Engineer: The target is a bacterial DUF5619 domain-containing protein, possibly a single domain of it: MRTINIKLEGEAVDYRQAAELAKSKAEREMPEAMLIAWNDRQRDIHSPSCLKCEIRNEAGWEIYGRNHGGCLRISVNDDDFVFIYGTL

The starting binder is this nanobody: QVQLVESGGGLVQPGGRLRLSCAASGFTFPILHVQWYRQSPGTERELVAAINMMMGTTDYGDSVKGRFTISRDNAKTTVYLEMNSLKPEDTATYYCSADDQFGPYWGRGTQVTVSS

Backbone model:
Amino acid sequence: MRTINIKLEGEAVDYRQAAELAKSKAEREMPEAMLIAWNDRQRDIHSPSCLKCEIRNEAGWEIYGRNHGGCLRISVNDDDFVFIYGTL
Amino acid sequence: QVQLVESGGGLVQPGGRLRLSCAASGFTFPILHVQWYRQSPGTERELVAAINMMMGTTDYGDSVKGRFTISRDNAKTTVYLEMNSLKPEDTATYYCSADDQFGPYWGRGTQVTVSS
């Protein structure tokens, strides 16, 4: 899965800012970009919200993203926020 | 404003069938995932079923595989849980949850009671 890292310096970045930045980047990288999974480490919230990871080195939302058509992983501020995009 | 409304719960005998509905409204961003959870008094919420709203792929809790089916309507505004071969252990409040790009939202729940 291809990874793009975005680093924002200065003021603290919240989830909404990170999500909008990731969406804009994904849409520039591929047609019909679709958000499949995401993680907000600061709030310990992720989507799909129901998944638990049985593999200790990889979170369930990462596994879900990879297994459900994810092809672009966008990391904001060293994985403070992660967005996994794919296409249909 | 975002709203999720569950319906279709009720009292049913063991071996019976029910269909729960989760009607979504007020979302301004695409709904990514919808999940059904259930909870009995004194227990933690347990995942029952989940559906990816764009791809239609589904996931189920081990205790309901083969008995329950999650699906969506063509307009993607309502998600269903078809419950077959119901057991007393399925008695719980069933909650719908939906995620958009900003986080999960929850409904108020609908009661399902499976008893003789």
């Amino acid at each position: 899965m291809r990874t793009i890292n975005i680093k924002l310096e200065g003021e603290a970045v919240d989830y909404r800012q990170a999500a909008e930045l990731a969406k804009s980047k994904a849409e520039r990288e591929m047609p019909e970009a679709m958000l499949i999974a995401w993680n907000d480490r600061q709030r310990d919230i992720h989507s799909p919200s129901c998944l638990k990871c049985e593999i200790r080195n990889e979170a369930g939302w990462e596994i879900y993203g990879r297994n459900h058509g994810g092809c672009l992983r966008i990391s904001v501020n060293d994985d403070d926020f992660v967005f996994i995009y794919g296409t249909l | 404003q975002v709203q999720l409304v569950e319906s279709g719960g009720g009292l049913v005998q063991p071996g019976g069938r029910l269909r729960l509905s989760c009607a979504a409204s007020g979302f301004t961003f695409p709904i990514l995932h919808v999940q059904w959870y259930r909870q009995s008094p004194g227990t933690e919420r347990e995942l029952v079923a989940a559906i990816n709203m764009m791809m239609g792929t589904t996931d189920y809790g081990d205790s309901v595989k083969g008995r329950f089916t999650i699906s969506r309507d063509n307009a993607k505004t309502t998600v269903y849980l078809e419950m077959n071969s119901l057991k007393p252990e399925d008695t719980a409040t069933y909650y719908c949850s939906a995620d958009d790009q900003f986080g999960p939202y929850w409904g108020r729940g609908t009661q399902v009671t499976v008893s003789s």

Which site are we looking at?

Analyst: It spans the target's strand residues Met34 to Trp38, the stretch from Arg43 to Lys52, helix residues such as Tyr15, Arg16, Lys23, Tyr64 and His68, and the C-terminus. Numbering is sequential along each chain. All structures here, and all judgments of tighter, weaker or unchanged binding, are computed rather than measured. The starting nanobody cannot be placed reliably on the target.

Engineer: Each mutation goes into the running best, initially the starting nanobody. What does Thr57Met in CDR2 do?

Analyst: Predicted affinity is about the same. Neither version has a dependable pose, so there are no contacts to compare, and threonine stays.

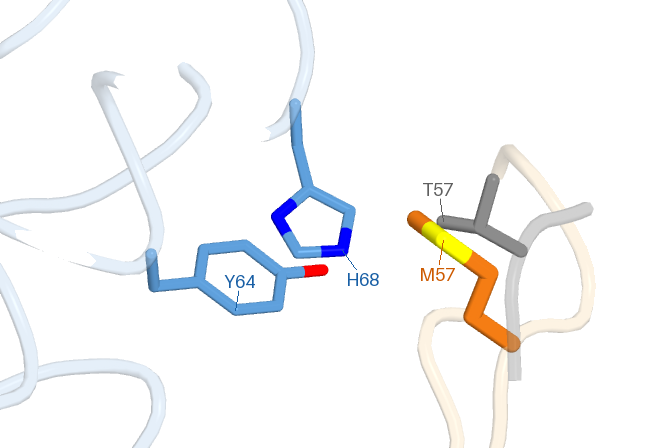
Thr57Met, with the old side chain in gray, the new one in orange, and target residues Tyr64 and His68 in blue. Here and below, any dashes link polar atoms that lie close in one sampled model; the discussion ignores those that don't recur across predictions.

Engineer: And Asp99Tyr, Phe102Pro and Pro104Ile together in CDR3?

Analyst: That mutant is predicted to bind more weakly and is dropped. Its placement is uncertain too, and the loss can't be assigned to any one mutation.

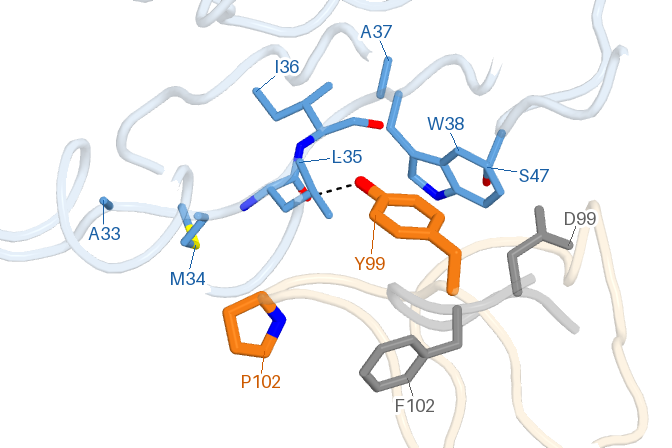
Asp99Tyr and Phe102Pro, with target residues Met34 to Trp38 and Ser47.

Engineer: What about Asp99Ile alone?

Analyst: Predicted affinity falls, so aspartate stays. A small charged side chain becomes a branched hydrophobic one, but without a reliable pose no contact explains the result.

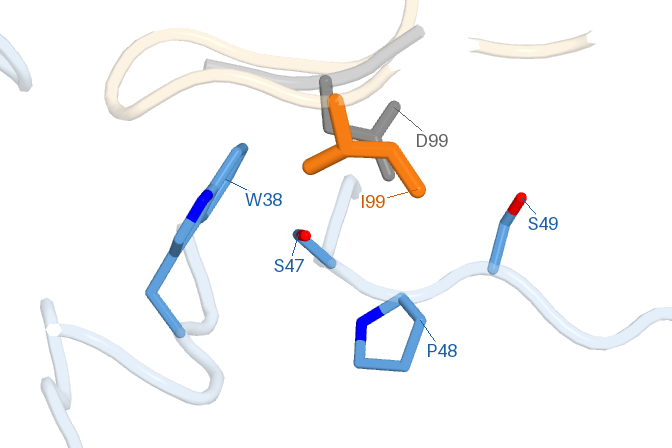
Asp99Ile, with target Trp38, Ser47, Pro48 and Ser49.

Engineer: How does Phe102Trp fare?

Analyst: It is predicted to bind about as well, and isn't kept. Contacts can now be read, though: the tryptophan lies against the target's Arg16 and Arg43, and its backbone hydrogen-bonds to Arg43. Aromatic rings often sit well against arginine, but here that brings no clear benefit.

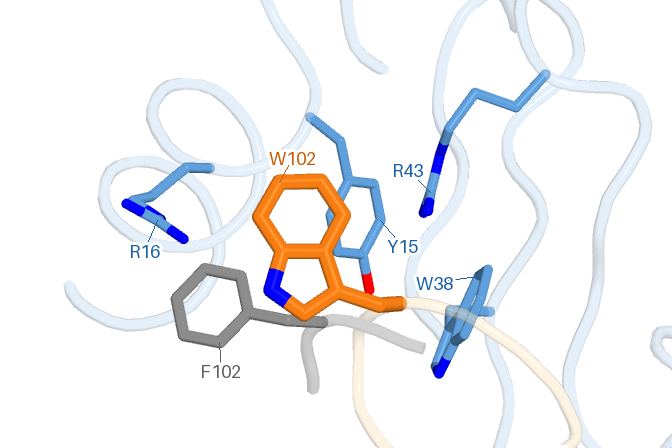
Phe102Trp, with target Tyr15, Arg16, Trp38 and Arg43.

Engineer: Suppose we combine Gln35Trp in CDR1 with Asp99Leu and Phe102Gln.

Analyst: The combination is predicted to impair binding and is set aside. The pose is unresolved and the mutations can't be separated, although once again a weaker prediction accompanies the loss of Asp99.

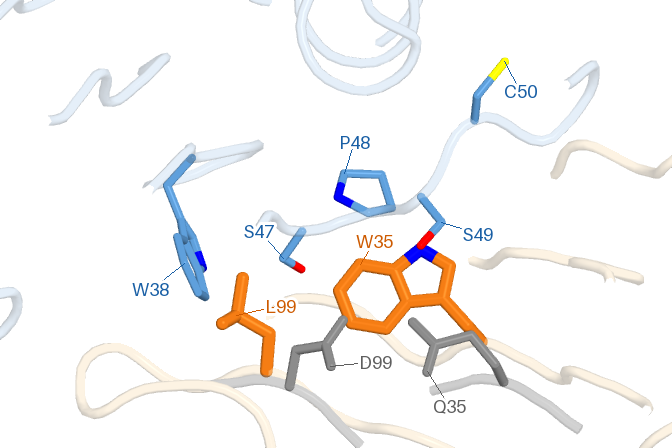
Gln35Trp and Asp99Leu, with target Trp38 and Ser47 to Cys50.

Engineer: And Asp99Tyr by itself?

Analyst: It is predicted to bind more weakly, again with no trustworthy pose. Since both tyrosine and isoleucine fall short, I infer that this position prefers aspartate's charge or compact shape. Aspartate remains.

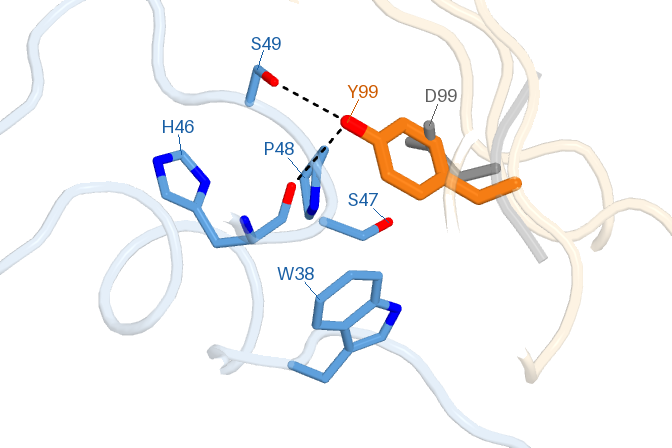
Asp99Tyr, with target Trp38 and His46 to Ser49.

Engineer: What happens with Phe102Glu?

Analyst: Predicted affinity hardly moves, so phenylalanine stays. The glutamate forms a salt bridge with the target's Arg16, and its backbone bonds to Arg43 as tryptophan's did. Very different side chains seem acceptable here, perhaps because that bond doesn't depend on them.

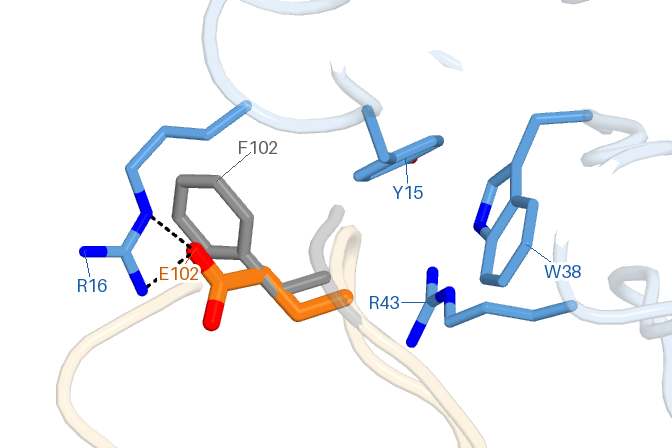
Phe102Glu, with target Tyr15, Arg16, Trp38 and Arg43.

Engineer: What of Met55Arg in CDR2?

Analyst: It is predicted to bind more tightly and becomes the running best. With methionine the pose was uncertain. Arginine rests against the target's Met34 and hydrogen-bonds to the backbone of His68 and Thr87. Its long stem can cover a hydrophobic surface while its tip donates to carbonyl oxygens, which may help fix the loop in place.

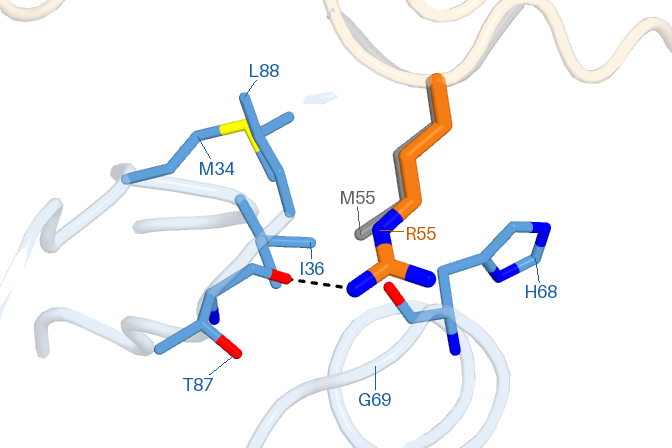
Met55Arg, with target Met34, Ile36, His68, Gly69, Thr87 and Leu88.

Engineer: With Arg55 in place, what does Thr57Asp do?

Analyst: Predicted affinity is essentially unchanged, and the mutation isn't adopted. Threonine only grazes the target's Tyr64 and His68, while aspartate sits more closely against His68. Methionine was neutral too, so this position probably contributes little.

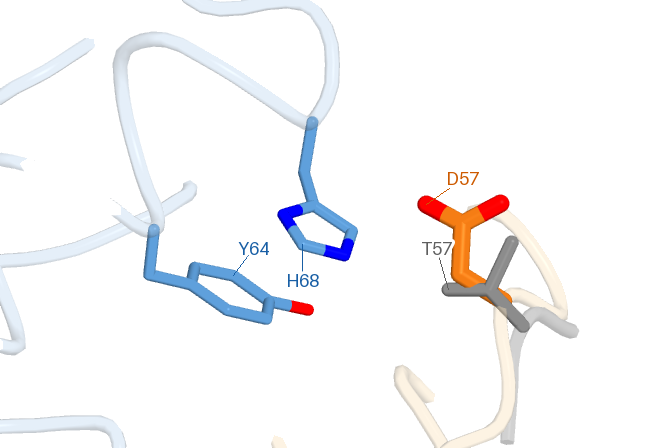
Thr57Asp, with target Tyr64 and His68.

Engineer: And Phe102Leu?

Analyst: It is predicted to leave binding about the same, so phenylalanine is retained. The ring contacts the target's Tyr15 and Arg16, whereas leucine keeps only Tyr15, and the binder's Arg55 loses its contact with target Met34. The backbone bond to target Arg43 survives, as with tryptophan and glutamate.

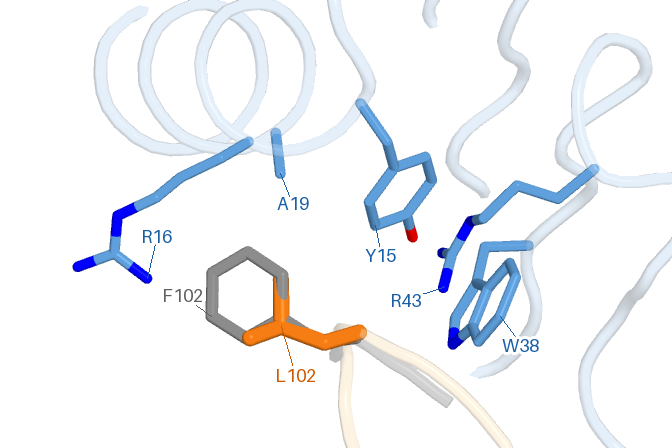
Phe102Leu, with target Tyr15, Arg16, Ala19, Trp38 and Arg43.

Engineer: How about Asn52Phe in CDR2?

Analyst: Predicted affinity rises, and this mutant takes over as the running best. Asparagine hydrogen-bonded to the target's Tyr64. Phenylalanine gives up that bond and nestles against Met34, Ile36 and Tyr64. Burying this largely hydrophobic patch is probably worth more than the polar contact.

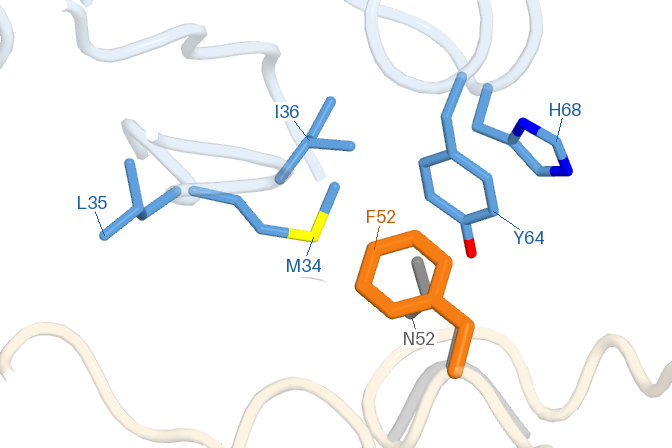
Asn52Phe, with target Met34, Leu35, Ile36, Tyr64 and His68.

Engineer: What does Ala50Val do in the same loop?

Analyst: It is predicted to bind much more weakly, so alanine stays. Alanine just brushes the target's Cys50. Valine presses against it, and the binder's Phe52 loses contact with target Ile36. The branched side chain may act as a wedge, gaining a local contact at the expense of a better one.

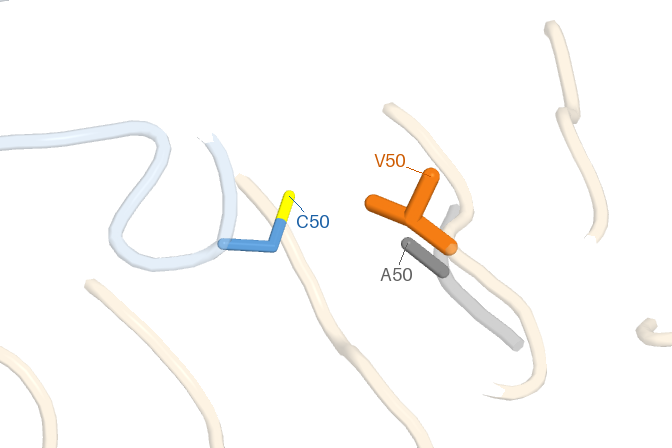
Ala50Val, with target Cys50.

Engineer: And Gln35Arg in CDR1?

Analyst: It is predicted to impair binding and is discarded. Glutamine hydrogen-bonds to the target's Ser49 and lies against Cys50, but arginine only skims Pro48 and Ser49. The binder's Asp99 also stops resting against target Ser47. A long, charged side chain may fit poorly beside this target loop.

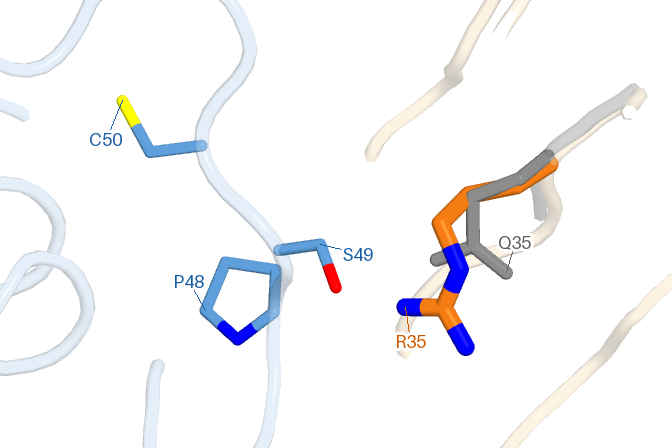
Gln35Arg, with target Pro48, Ser49 and Cys50.

Engineer: What about Gly103Asp in CDR3?

Analyst: This mutation is predicted to improve binding and joins the running best. Glycine made only glancing contact with the target's Trp38 and Ile45. Aspartate forms a salt bridge with Arg43, and the binder's Gln101 gains a backbone hydrogen bond to target Trp38. Pairing the charges plausibly steadies the loop.

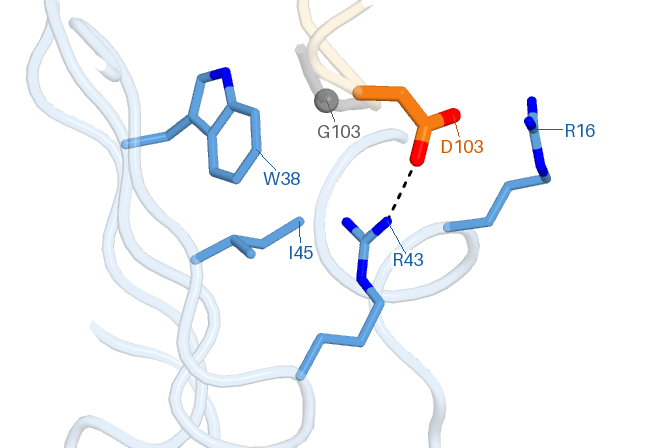
Gly103Asp, with target Arg16, Trp38, Arg43 and Ile45.

Engineer: How does Asp59Phe in CDR2 turn out?

Analyst: Predicted affinity falls, so aspartate is kept. Neither side chain holds a consistent contact with the target, and the binder's His33 actually gains hydrogen bonds to target Ser47 and Tyr64. The contacts don't explain this loss.

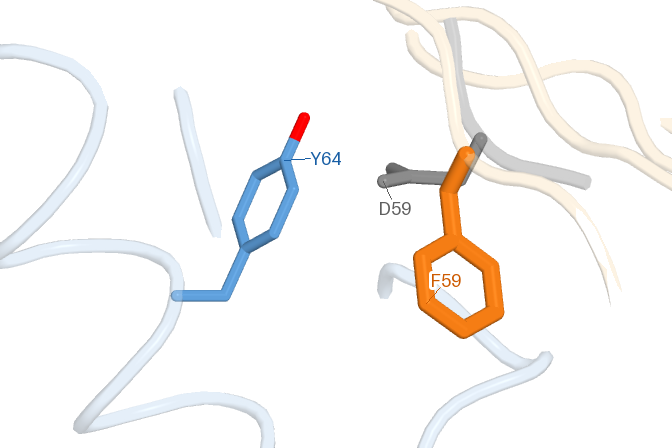
Asp59Phe, with target Tyr64.

Engineer: What if Gln35Thr, Gln101Glu and Pro104Val come together?

Analyst: That mutant is predicted to bind more tightly, and all three carry forward. Threonine gives up glutamine's contact with the target's Cys50. Glu101 keeps the backbone bond to target Tyr15, loses the one to Trp38 and adds a salt bridge with Lys23. Valine settles against target Trp38, whereas proline only grazed Ile45 and Ser49.

Elsewhere, the binder's His33 gains hydrogen bonds to target Ser47 and Tyr64, and its Tyr37 bonds to the backbone of target Ser49, while its Asp99 loses its bonds to Ser49. The charge pair and hydrophobic contact could both help, but no single mutation can take the credit.

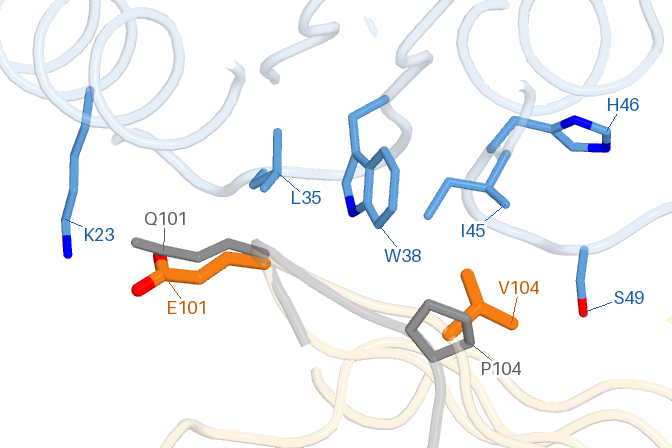
Gln101Glu and Pro104Val, with target Lys23, Leu35, Trp38, Ile45, His46 and Ser49.

Engineer: And Leu32Met in CDR1, with Asp59Tyr and Asp100Gly?

Analyst: Predicted affinity falls sharply, and none is kept. Methionine extends leucine's contact with the target's Leu35 to Ile36 and Trp38. Tyrosine loses the hydrogen bond that Asp59 now makes to target His68, while glycine preserves the backbone bond to target Trp38.

The binder's Phe52 gains contact with target Tyr64, and its Asp99 bonds to target Ser49 again. However, its His33 loses a bond to the target's Ile36 backbone, and its Tyr37 lets go of Ser49. Those losses may outweigh the gains, though which mutation is responsible is unclear.

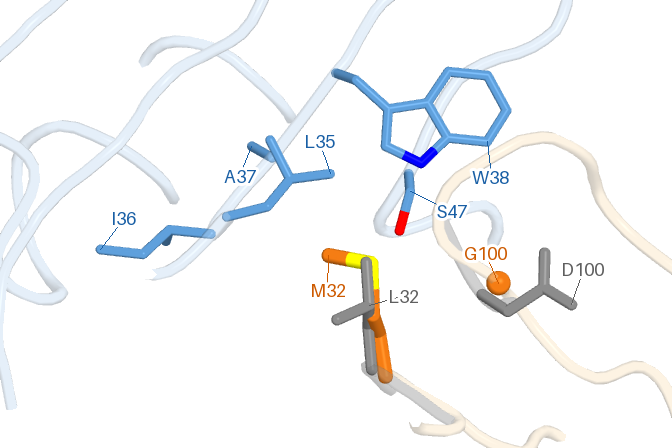
Leu32Met and Asp100Gly, with target Leu35 to Trp38 and Ser47.

Engineer: What does Asp99Ala do?

Analyst: It is predicted to bind far more weakly, so aspartate stays. Aspartate sits against the target's Ser47 and hydrogen-bonds to it, while alanine scarcely reaches it. With small and large replacements both falling short, the likely requirement is a well-placed hydrogen-bond acceptor on a short side chain.

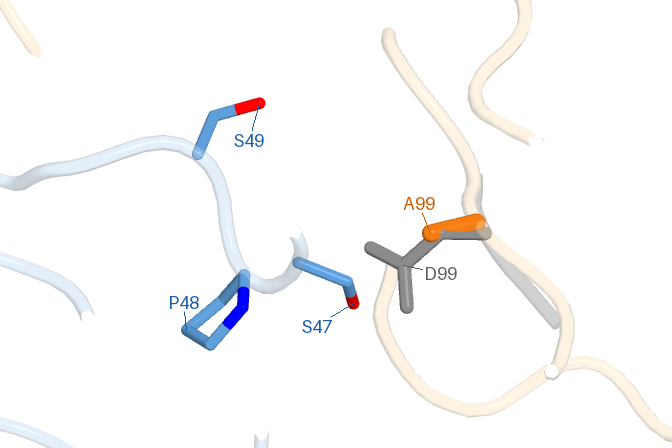
Asp99Ala, with target Ser47, Pro48 and Ser49.

Engineer: And Val104Tyr?

Analyst: That is predicted to impair binding, and valine remains. Tyrosine trades valine's contact with the target's Trp38 for Ile45 and Ser49, and the binder's Tyr37 no longer lies against Ser49. The large ring probably crowds that part of the interface.

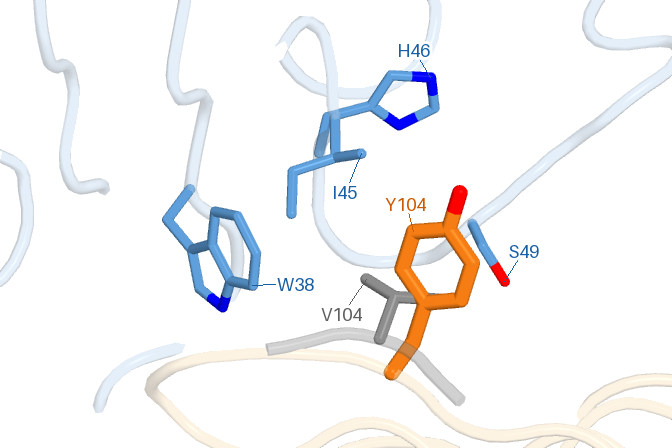
Val104Tyr, with target Trp38, Ile45, His46 and Ser49.

Engineer: Which design comes out best overall?

Analyst: The one carrying Gln35Thr, Asn52Phe, Met55Arg, Gln101Glu, Gly103Asp and Pro104Val. It is predicted to bind far more tightly than the start, and its interface is modelled with confidence.

Its sequence is: QVQLVESGGGLVQPGGRLRLSCAASGFTFPILHVTWYRQSPGTERELVAAIFMMRGTTDYGDSVKGRFTISRDNAKTTVYLEMNSLKPEDTATYYCSADDEFDVYWGRGTQVTVSS

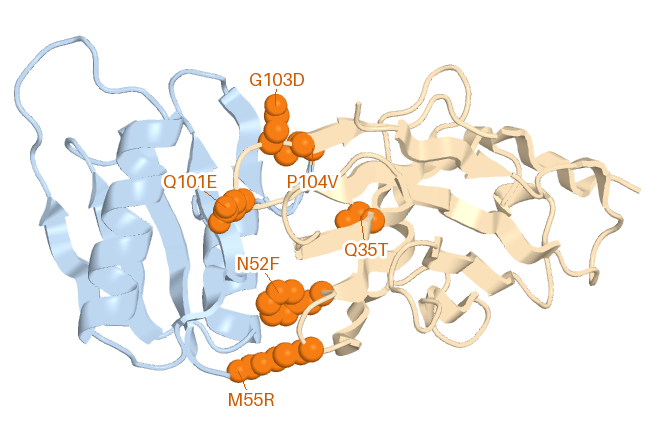
The whole final complex, with the target in pale blue, the binder in pale orange and the side chains that differ from the start as orange spheres.

Engineer: So what does this target want from a binder?

Analyst: The predictions favor hydrophobic cover for the target's Met34, Leu35 and Ile36, supplied by the binder's Leu32, Phe52 and Met54. Beside them, binder Arg55 combines contact with Met34 and a bond to the target's Thr87 backbone.

Around the target's Ser47 to Cys50, they favor hydrogen-bonding side chains: the binder's Asp99 above all, along with His33, Tyr37 and Ser97. Binder Asp59 also bonds to target His68.

The target's basic residues are met by acids. Binder Asp103 pairs with Arg43, Glu101 with Lys23, and framework Glu44 with Lys52, though only Asp103 is tested alone. The binder's backbone at 100 to 102 bonds to target Trp38, Tyr15 and Arg43, and compact Val104 suits Trp38. Binder positions 57 and 102 tolerate varied side chains.

In the binder, the predictions argue against replacing Asp99, enlarging Ala50, or placing arginine at 35, an aromatic at 59 or tyrosine at 104. They favor added contacts that leave the neighboring ones intact.